# Designing a nanobody against SPTBN5

The target is human spectrin beta chain, non-erythrocytic 5 (SPTBN5).

Target sequence: TPTMEGSLEFKQHLLPGGRQPSSSSWDSCRGNLQGSSLSLFLDERMAAEKVASIALLDLTGARCERLRGRHGRKHTFSLRLTSGAEILFAAPSEEQAESWWRALGSTAA

Starting nanobody, numbered sequentially along the chain: DVQLVESGGGLVQPGGSLRLSCAASGRTFSSYAVGWFRQAPGKEREFIGAIQWRGGSTYYAVSEKGRFTISRDNSKNTLYLQMNSLRPEDTAVYYCAAKSGFTFELPTEYDYWGQGTLVTVSS

The predicted pose of the binder on its target:
């Protein structure tokens, strides 16, 4: 049973090593947090079948911070991985963004 | 699993055009984005552009300013790279790849690769 799951938008803000990407845009996914891993799937069916995730993120040592209405979205938070990569997420509501933030924060420790 | 097969490479004169195909198959094809890369002899693999399956959004390397276009044909599970105004510097092996990560530019974010198709631009 996942610790948390739901719809998210995401955007690569920094690449591994902290470099800026040459281009980046928001994209949709279904997030599934289980243990210390966050899986991103294209849609709900792929998440339910647990096949072909579009990303699998190891949260060990990661930092998660709330962002207040940045980068063209309202309900945002960021995830900074130990590699130096930073991914921005947007949830459908402030309540869901807070829930993700709390769940990710407790996992990333 | 995703299987990718590139085709359409060949010899073309400078200034010419060529359309490459990437035939994709497998249970999860509709779940991936596909990126196009190329590798000239002695060079590192270079990102050309990518297309997201959901919504069909395309992303291009800044250096490819309007010469290359990525498109897809959902009825054939095939993606295309249309290359126009070709130059000798475009000579390379061209690869399509399906990503499992969330960045488009990094080869390490792509889990599945085709074997490549050679494009030679020469008189």
């Amino acid at each position: 049973t996942p610790t948390m799951e739901g719809s998210l938008e995401f955007k690569q803000h920094l690449l591994p090593g902290g470099r800026q990407p040459s281009s980046s845009s928001w994209d949709s996914c279904r997030g599934n947090l289980q243990g210390s891993s966050l899986s991103l799937f294209l849609d709900e069916r792929m998440a339910a079948e647990k096949v072909a995730s579009i990303a699998l993120l190891d949260l060990t040592g990661a930092r998660c911070e709330r962002l207040r209405g940045r980068h063209g979205r309202k309900h945002t938070f960021s995830l900074r991985l130990t590699s130096g990569a930073e991914i921005l997420f947007a949830a459908p509501s402030e309540e869901q963004a807070e829930s993700w933030w709390r769940a990710l924060g407790s996992t990333a420790a | 699993d995703v299987q990718l097969v590139e085709s359409g490479g060949g010899l073309v004169q400078p200034g010419g055009s060529l359309r490459l195909s990437c035939a994709a198959s497998g249970r999860t094809f509709s779940s991936y984005a596909v990126g196009w890369f190329r590798q000239a002899p002695g060079k590192e693999r270079e990102f050309i552009g990518a297309i997201q399956w959901r919504g069909g959004s395309t992303y291009y390397a800044v250096s490819e300013k309007g010469r290359f276009t990525i498109s897809r044909d959902n009825s054939k599970n095939t993606l295309y790279l249309q290359m126009n105004s070709l130059r000798p510097e475009d000579t390379a092996v061209y690869y399509c790849a399906a990503k499992s990560g969330f960045t488009f530019e990094l080869p390490t974010e792509y889990d599945y690769w085709g074997q490549g198709t050679l494009v030679t631009v020469s008189s």

All structures and outcomes here are computed rather than measured, so read every effect on binding as a prediction.

## 1. A50G, Q52S and F104W

This mutant combines A50G and Q52S in the binder's CDR2 loop with F104W in CDR3, and it comes out far ahead in the prediction. The starting nanobody cannot be placed reliably on the target, whereas the mutant settles with W104 hydrogen bonded to target Q12. Tryptophan offers a ring NH that phenylalanine lacks.

Binder G50 and S52 make no lasting contact, though smaller residues may give the loops room to settle. No swap can take the credit alone, and all three are carried forward.

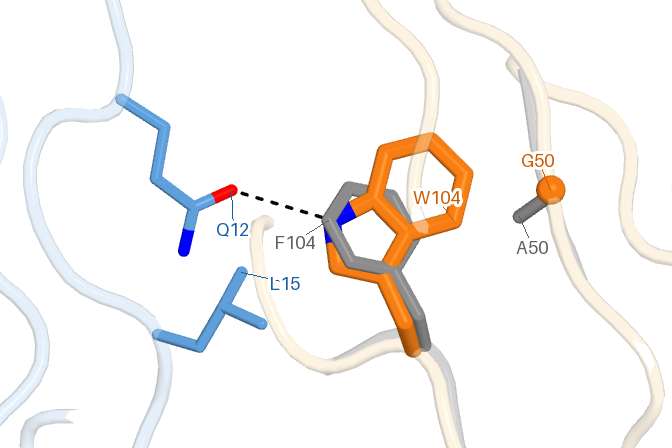
F104W and A50G near target Q12 and L15, with the old binder laid onto the new pose, old side chains in gray, new ones in orange and target residues in blue. Dashes in these pictures mark polar contacts in a single prediction; some don't hold up in repeat predictions, and the text doesn't count them.

## 2. V34M, S52T and S100T

With V34M in CDR1, S52T in CDR2 and S100T in CDR3, predicted binding is slightly reduced. Binder positions 34 and 52 do not engage the target before or after. S100 only grazes target S53 and I54, while threonine, with its extra methyl group, rests against I54.

Losses in CDR1 may outweigh that gain: binder R27 gives up its salt bridge to target E49, T28 leaves target A52, and S31 loses its hydrogen bond to that alanine's backbone. Mutant 1 remains the best design so far.

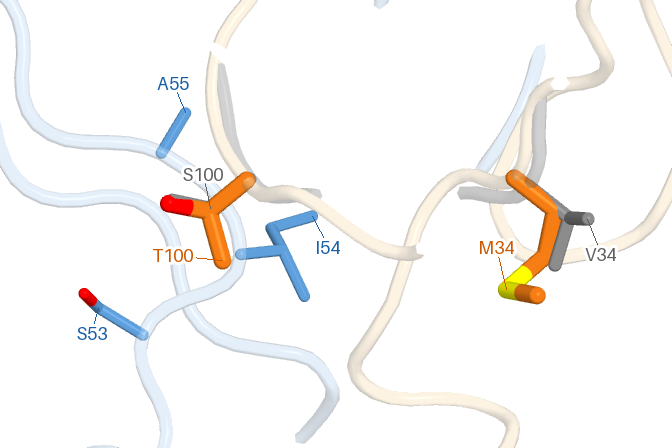
S100T and V34M, shown with target S53, I54 and A55.

## 3. V34M, S100T and G101D

Joining V34M and S100T with G101D in CDR3 is computed to be strongly unfavorable. Binder G101 forms a backbone-to-backbone hydrogen bond with target I54, but aspartate merely brushes that residue. T100 only skims target S53 through L56. The same CDR1 contacts disappear as in mutant 2, although binder S57 gains a hydrogen bond to target S24.

Mutant 2 carries the other two swaps at little cost, so G101D is the likely cause. A charged side chain probably fits poorly where two backbones meet. The swaps are dropped.

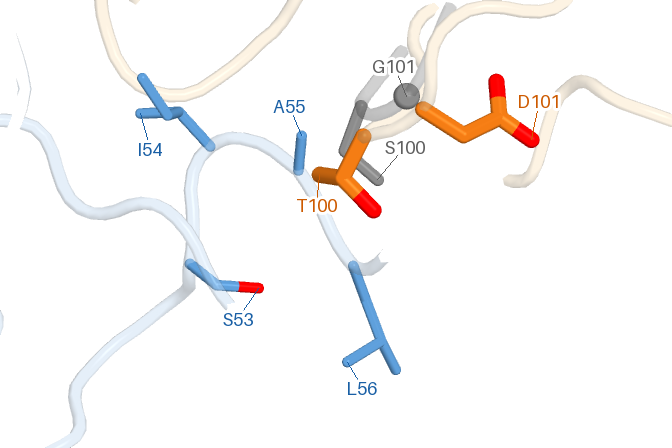
S100T and G101D beside target S53, I54, A55 and L56.

## 4. V34M, G50A and S100T

The mutant carrying V34M, G50A and S100T comes out behind in the prediction. Binder T100 again leans on target I54, and the same CDR1 contacts are lost. In exchange, binder T28 reaches target M46 and S57 hydrogen bonds to target S24.

Neither glycine nor alanine at binder position 50 engages the target, so direct contacts do not explain why this fares worse than mutant 2. The added methyl may disturb the loops from within. Mutant 1 is retained.

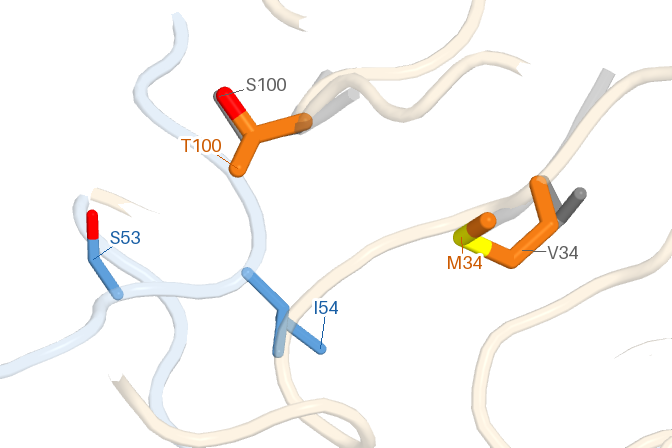
S100T and V34M, shown with target S53 and I54.

## 5. G50A, S57M and W104F

Predicted binding is greatly reduced by G50A, S57M and W104F together. In CDR2, S57 lies against target S24 and hydrogen bonds to the backbone of S25. Methionine has no hydroxyl and instead contacts target Q12, L15 and P21. Phenylalanine at binder position 104 trades the bond to Q12 for contact with target P16.

Binder G56 gains a backbone bond to target S25, but S31 and Y32 lose interactions with target A52, and T58 loses a hydrogen bond to target S23. The new nonpolar contacts may be a poor exchange, though G50A could also contribute. Nothing is kept.

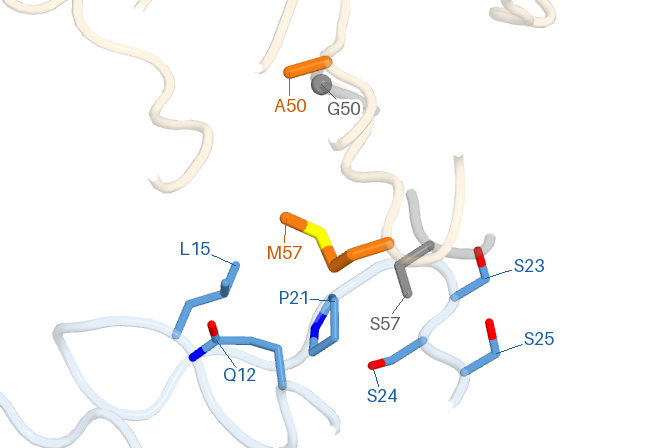
S57M and G50A, shown with target Q12, L15, P21, S23, S24 and S25.

## 6. V34M, G50A and G55S

Combining V34M, G50A and G55S leaves the design far behind in the prediction. Binder G55 in CDR2 has no regular partner, and serine only brushes target S25. Binder R54 gains a hydrogen bond to target S28 and W104 meets target P16, while R27 loses target E49 and S31 releases target A52.

Every mutant restoring A50 has fallen behind, which suggests that glycine suits that position. The larger drop than in mutant 4 hints that position 55 also benefits from glycine's flexibility. Mutant 1 still stands.

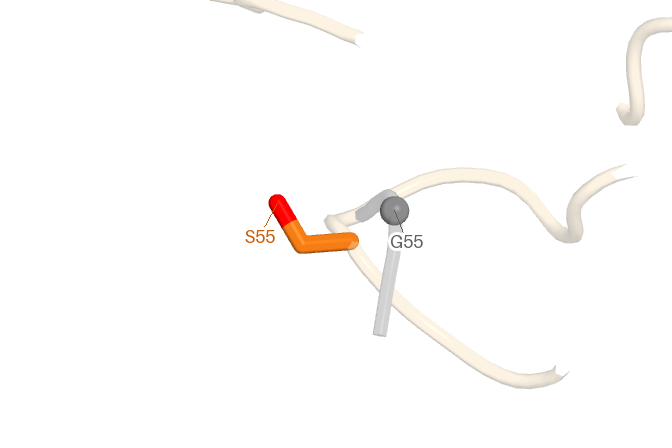
G55S, with no target residue near enough to be drawn.

## 7. R27F, S30R, V34M, S57T and S100T

The set R27F, S30R, V34M, S57T and S100T is computed to be slightly favorable. In CDR1, F27 forfeits the salt bridge to target E49. Where S30 hardly reaches target L42, the longer R30 lies against it and pairs with target D43, though close to the like charge of target R45.

Binder T57 keeps a hydroxyl, which bonds to target S24, and adds contact with target P21. T100 sits against target I54, and G56 gains a backbone bond to target S25. Binder Y32 and V62 lose target A52 and R19, respectively, and T58 loses a bond to target S23. These trades may explain why the gain is small. All five swaps enter the best design so far.

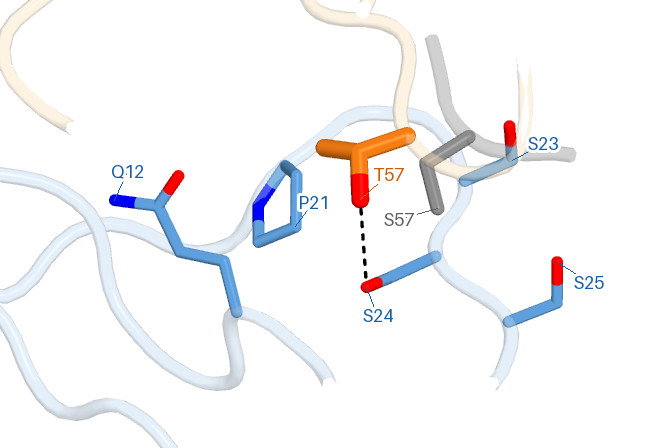
S57T among target Q12, P21, S23, S24 and S25.

## 8. G56T, T58V and W104L

After G56T, T58V and W104L, predicted binding is essentially unchanged. Binder T56 keeps the backbone pairing with target S25 and adds packing and a hydrogen bond with target D27. V58 lacks the hydroxyl that bonds to target S23, yet preserves backbone pairing with target S22 and S23.

Binder L104 and F102 no longer bond to target Q12, and T100 slips from target I54, while T57 reaches Q12 and Y59 meets target P21. Gains in CDR2 may offset losses in CDR3, and tryptophan appears replaceable in this setting. Mutant 7 is retained.

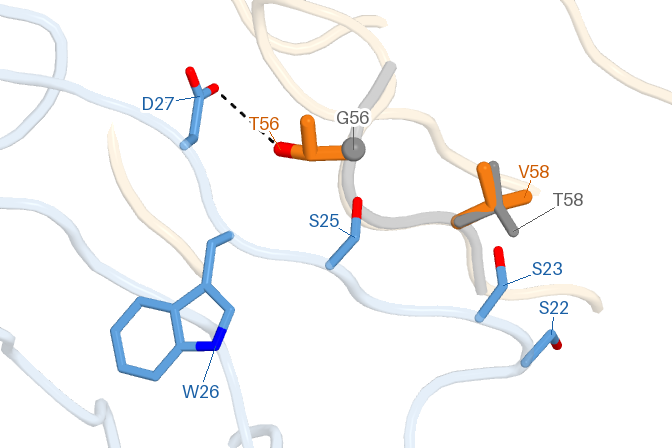
G56T and T58V beside target S22, S23, S25, W26 and D27.

## 9. T28I, M34V, S52A and T103S

Predicted binding is improved with T28I, M34V, S52A and T103S. In CDR1, isoleucine contacts target A52 as threonine does, but offers that alanine a wholly nonpolar side chain. Binder V34 and A52 have no lasting target partner, and the smaller S103 in CDR3 largely withdraws from target P16.

Elsewhere, binder Y59 settles against target P21 and W104 against target L15. Better hydrophobic contact is a plausible reason for the gain, though no swap is isolated. This becomes the best design so far.

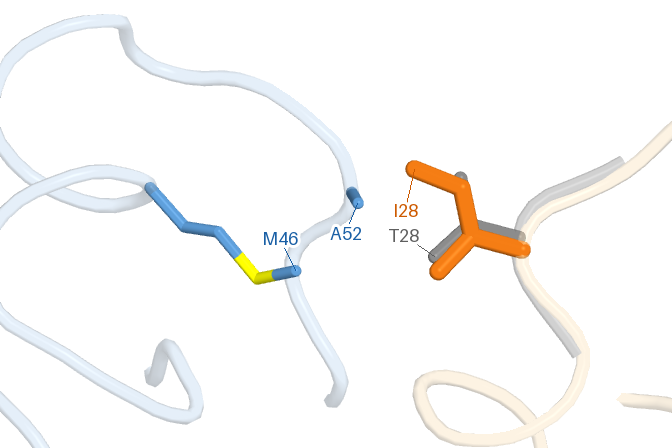
T28I near target M46 and A52.

## 10. E64V and T108S

Making E64V in the framework and T108S in CDR3 is computed to be about neutral. Neither position engages the target before or after. Binder I28 and R30 pick up target M46, and R30 forms a salt bridge to target D43, but Y59 loses target P21 and W104 loses target L15. These shifts may cancel, and neither swap is kept.

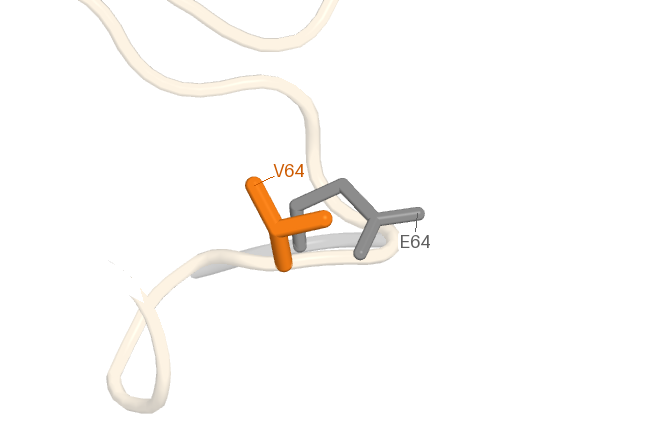
E64V, with no target residue close enough to show.

## 11. V34M, A52S and S103N

The mutant with V34M, A52S and S103N comes out roughly level in the prediction. Binder positions 34 and 52 still lack target partners. N103 makes fuller contact with target P16 than serine does, while binder Y59 and W104 lose target P21 and L15. The three swapped positions seem to tolerate these alternatives, and mutant 9 stays.

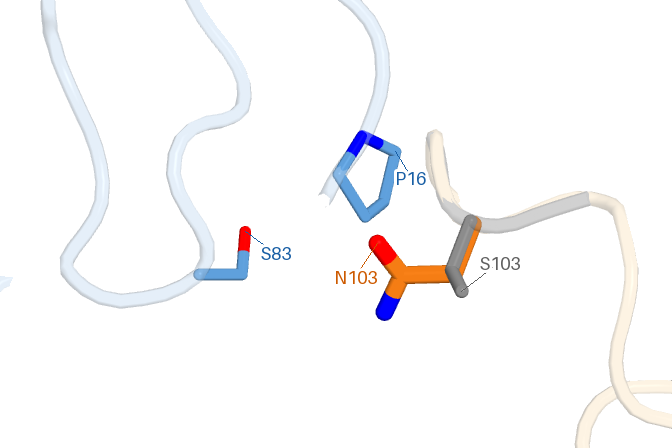
S103N, shown with target P16 and S83.

## 12. T108S

On its own, T108S leaves predicted binding about unchanged. Removing this methyl alters no direct contact with the target. Elsewhere, binder I28 gains target M46 and R30 pairs with target D43, while Y59 leaves target P21. Contacts can evidently shift with little computed effect. The swap is not adopted.

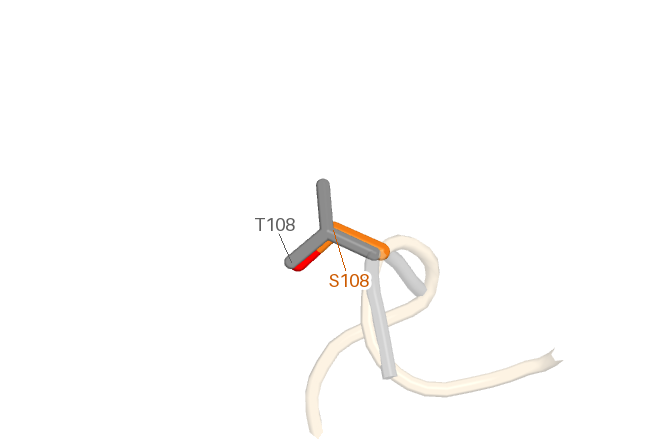
T108S, with no target residue within drawing range.

## 13. W53D, T58N and W104N

Together, W53D, T58N and W104N are computed to be highly unfavorable. In the best design so far, binder W53 in CDR2 covers target F10 and I54, T58 pairs with the backbone of target S22 and S23, and W104 engages target Q12 and L15. The mutant has no dependable placement, so its contacts cannot be read.

Replacing a large aromatic ring with a charge beside nonpolar residues is probably costly, but either asparagine may share the blame. All three swaps are discarded.

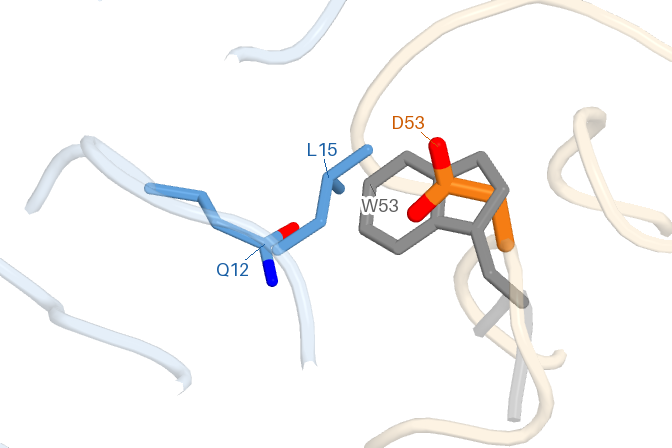
W53D with the old binder laid onto the new pose, shown with target Q12 and L15.

## 14. I28L, A52S and E64V

The prediction hardly moves with I28L, A52S and E64V. Binder position 28 shifts from target A52 to M46, exchanging one nonpolar partner for another, while the other two swaps make no lasting contact. Binder S31 loses its bond to the backbone of target A52, and Y59 leaves target P21, at no clear net cost. These swaps are not carried forward.

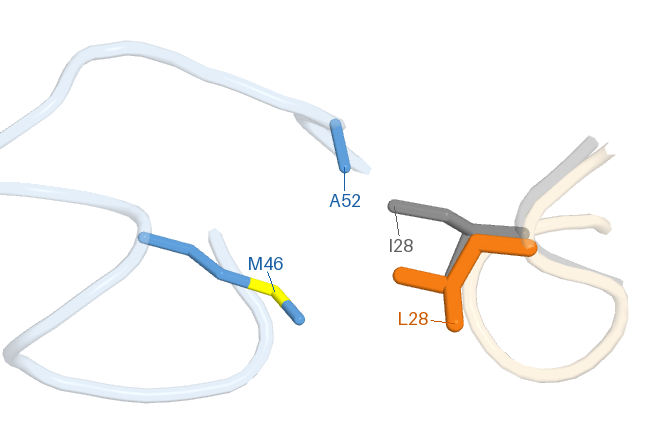
I28L near target M46 and A52.

## What this target wants from a binder

The overall best is mutant 9, far ahead of the start in the prediction. It carries R27F, T28I, S30R, A50G, Q52A, S57T, S100T, T103S and F104W.

Final sequence: DVQLVESGGGLVQPGGSLRLSCAASGFIFRSYAVGWFRQAPGKEREFIGGIAWRGGTTYYAVSEKGRFTISRDNSKNTLYLQMNSLRPEDTAVYYCAAKTGFSWELPTEYDYWGQGTLVTVSS

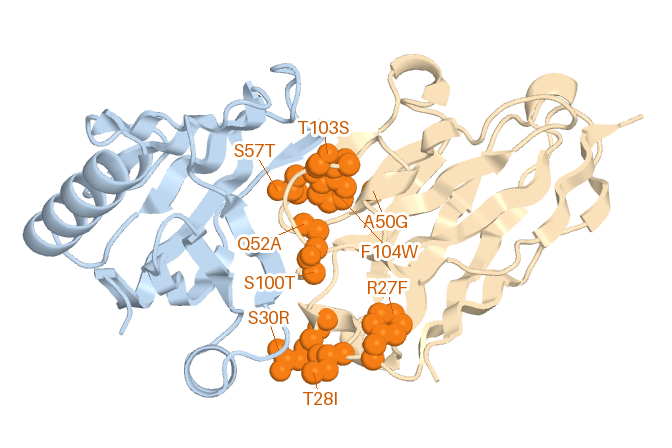
The whole final complex, with the target in pale blue, the binder in pale orange and side chains that differ from the start as orange spheres.

The predictions favor aromatic side chains over the target's nonpolar surface. Binder W53 covers target F10 and I54, and F102, which is never varied, contacts target F10, Q12, L40, A55, L57 and I87. Binder Y59 and W104 both rest on target L15, with W104 also bonding to target Q12.

They also favor backbone pairing, of binder G56 and T58 with target S22, S23 and S25, and of binder G101 with target I54. A small hydroxyl side chain suits binder position 57, and a branched nonpolar one suits 28. Binder R30 and S31 hold target L42 and A52, while R54 and E105 supply opposite charges for target D27 and R19.

The modelled results argue against replacing both tryptophans with small polar residues, and against enlarging binder glycines 50, 55 and 101, although each of these changes appears only alongside others. The swaps tried at binder positions 64 and 108, which lack target partners, bring no predicted gain.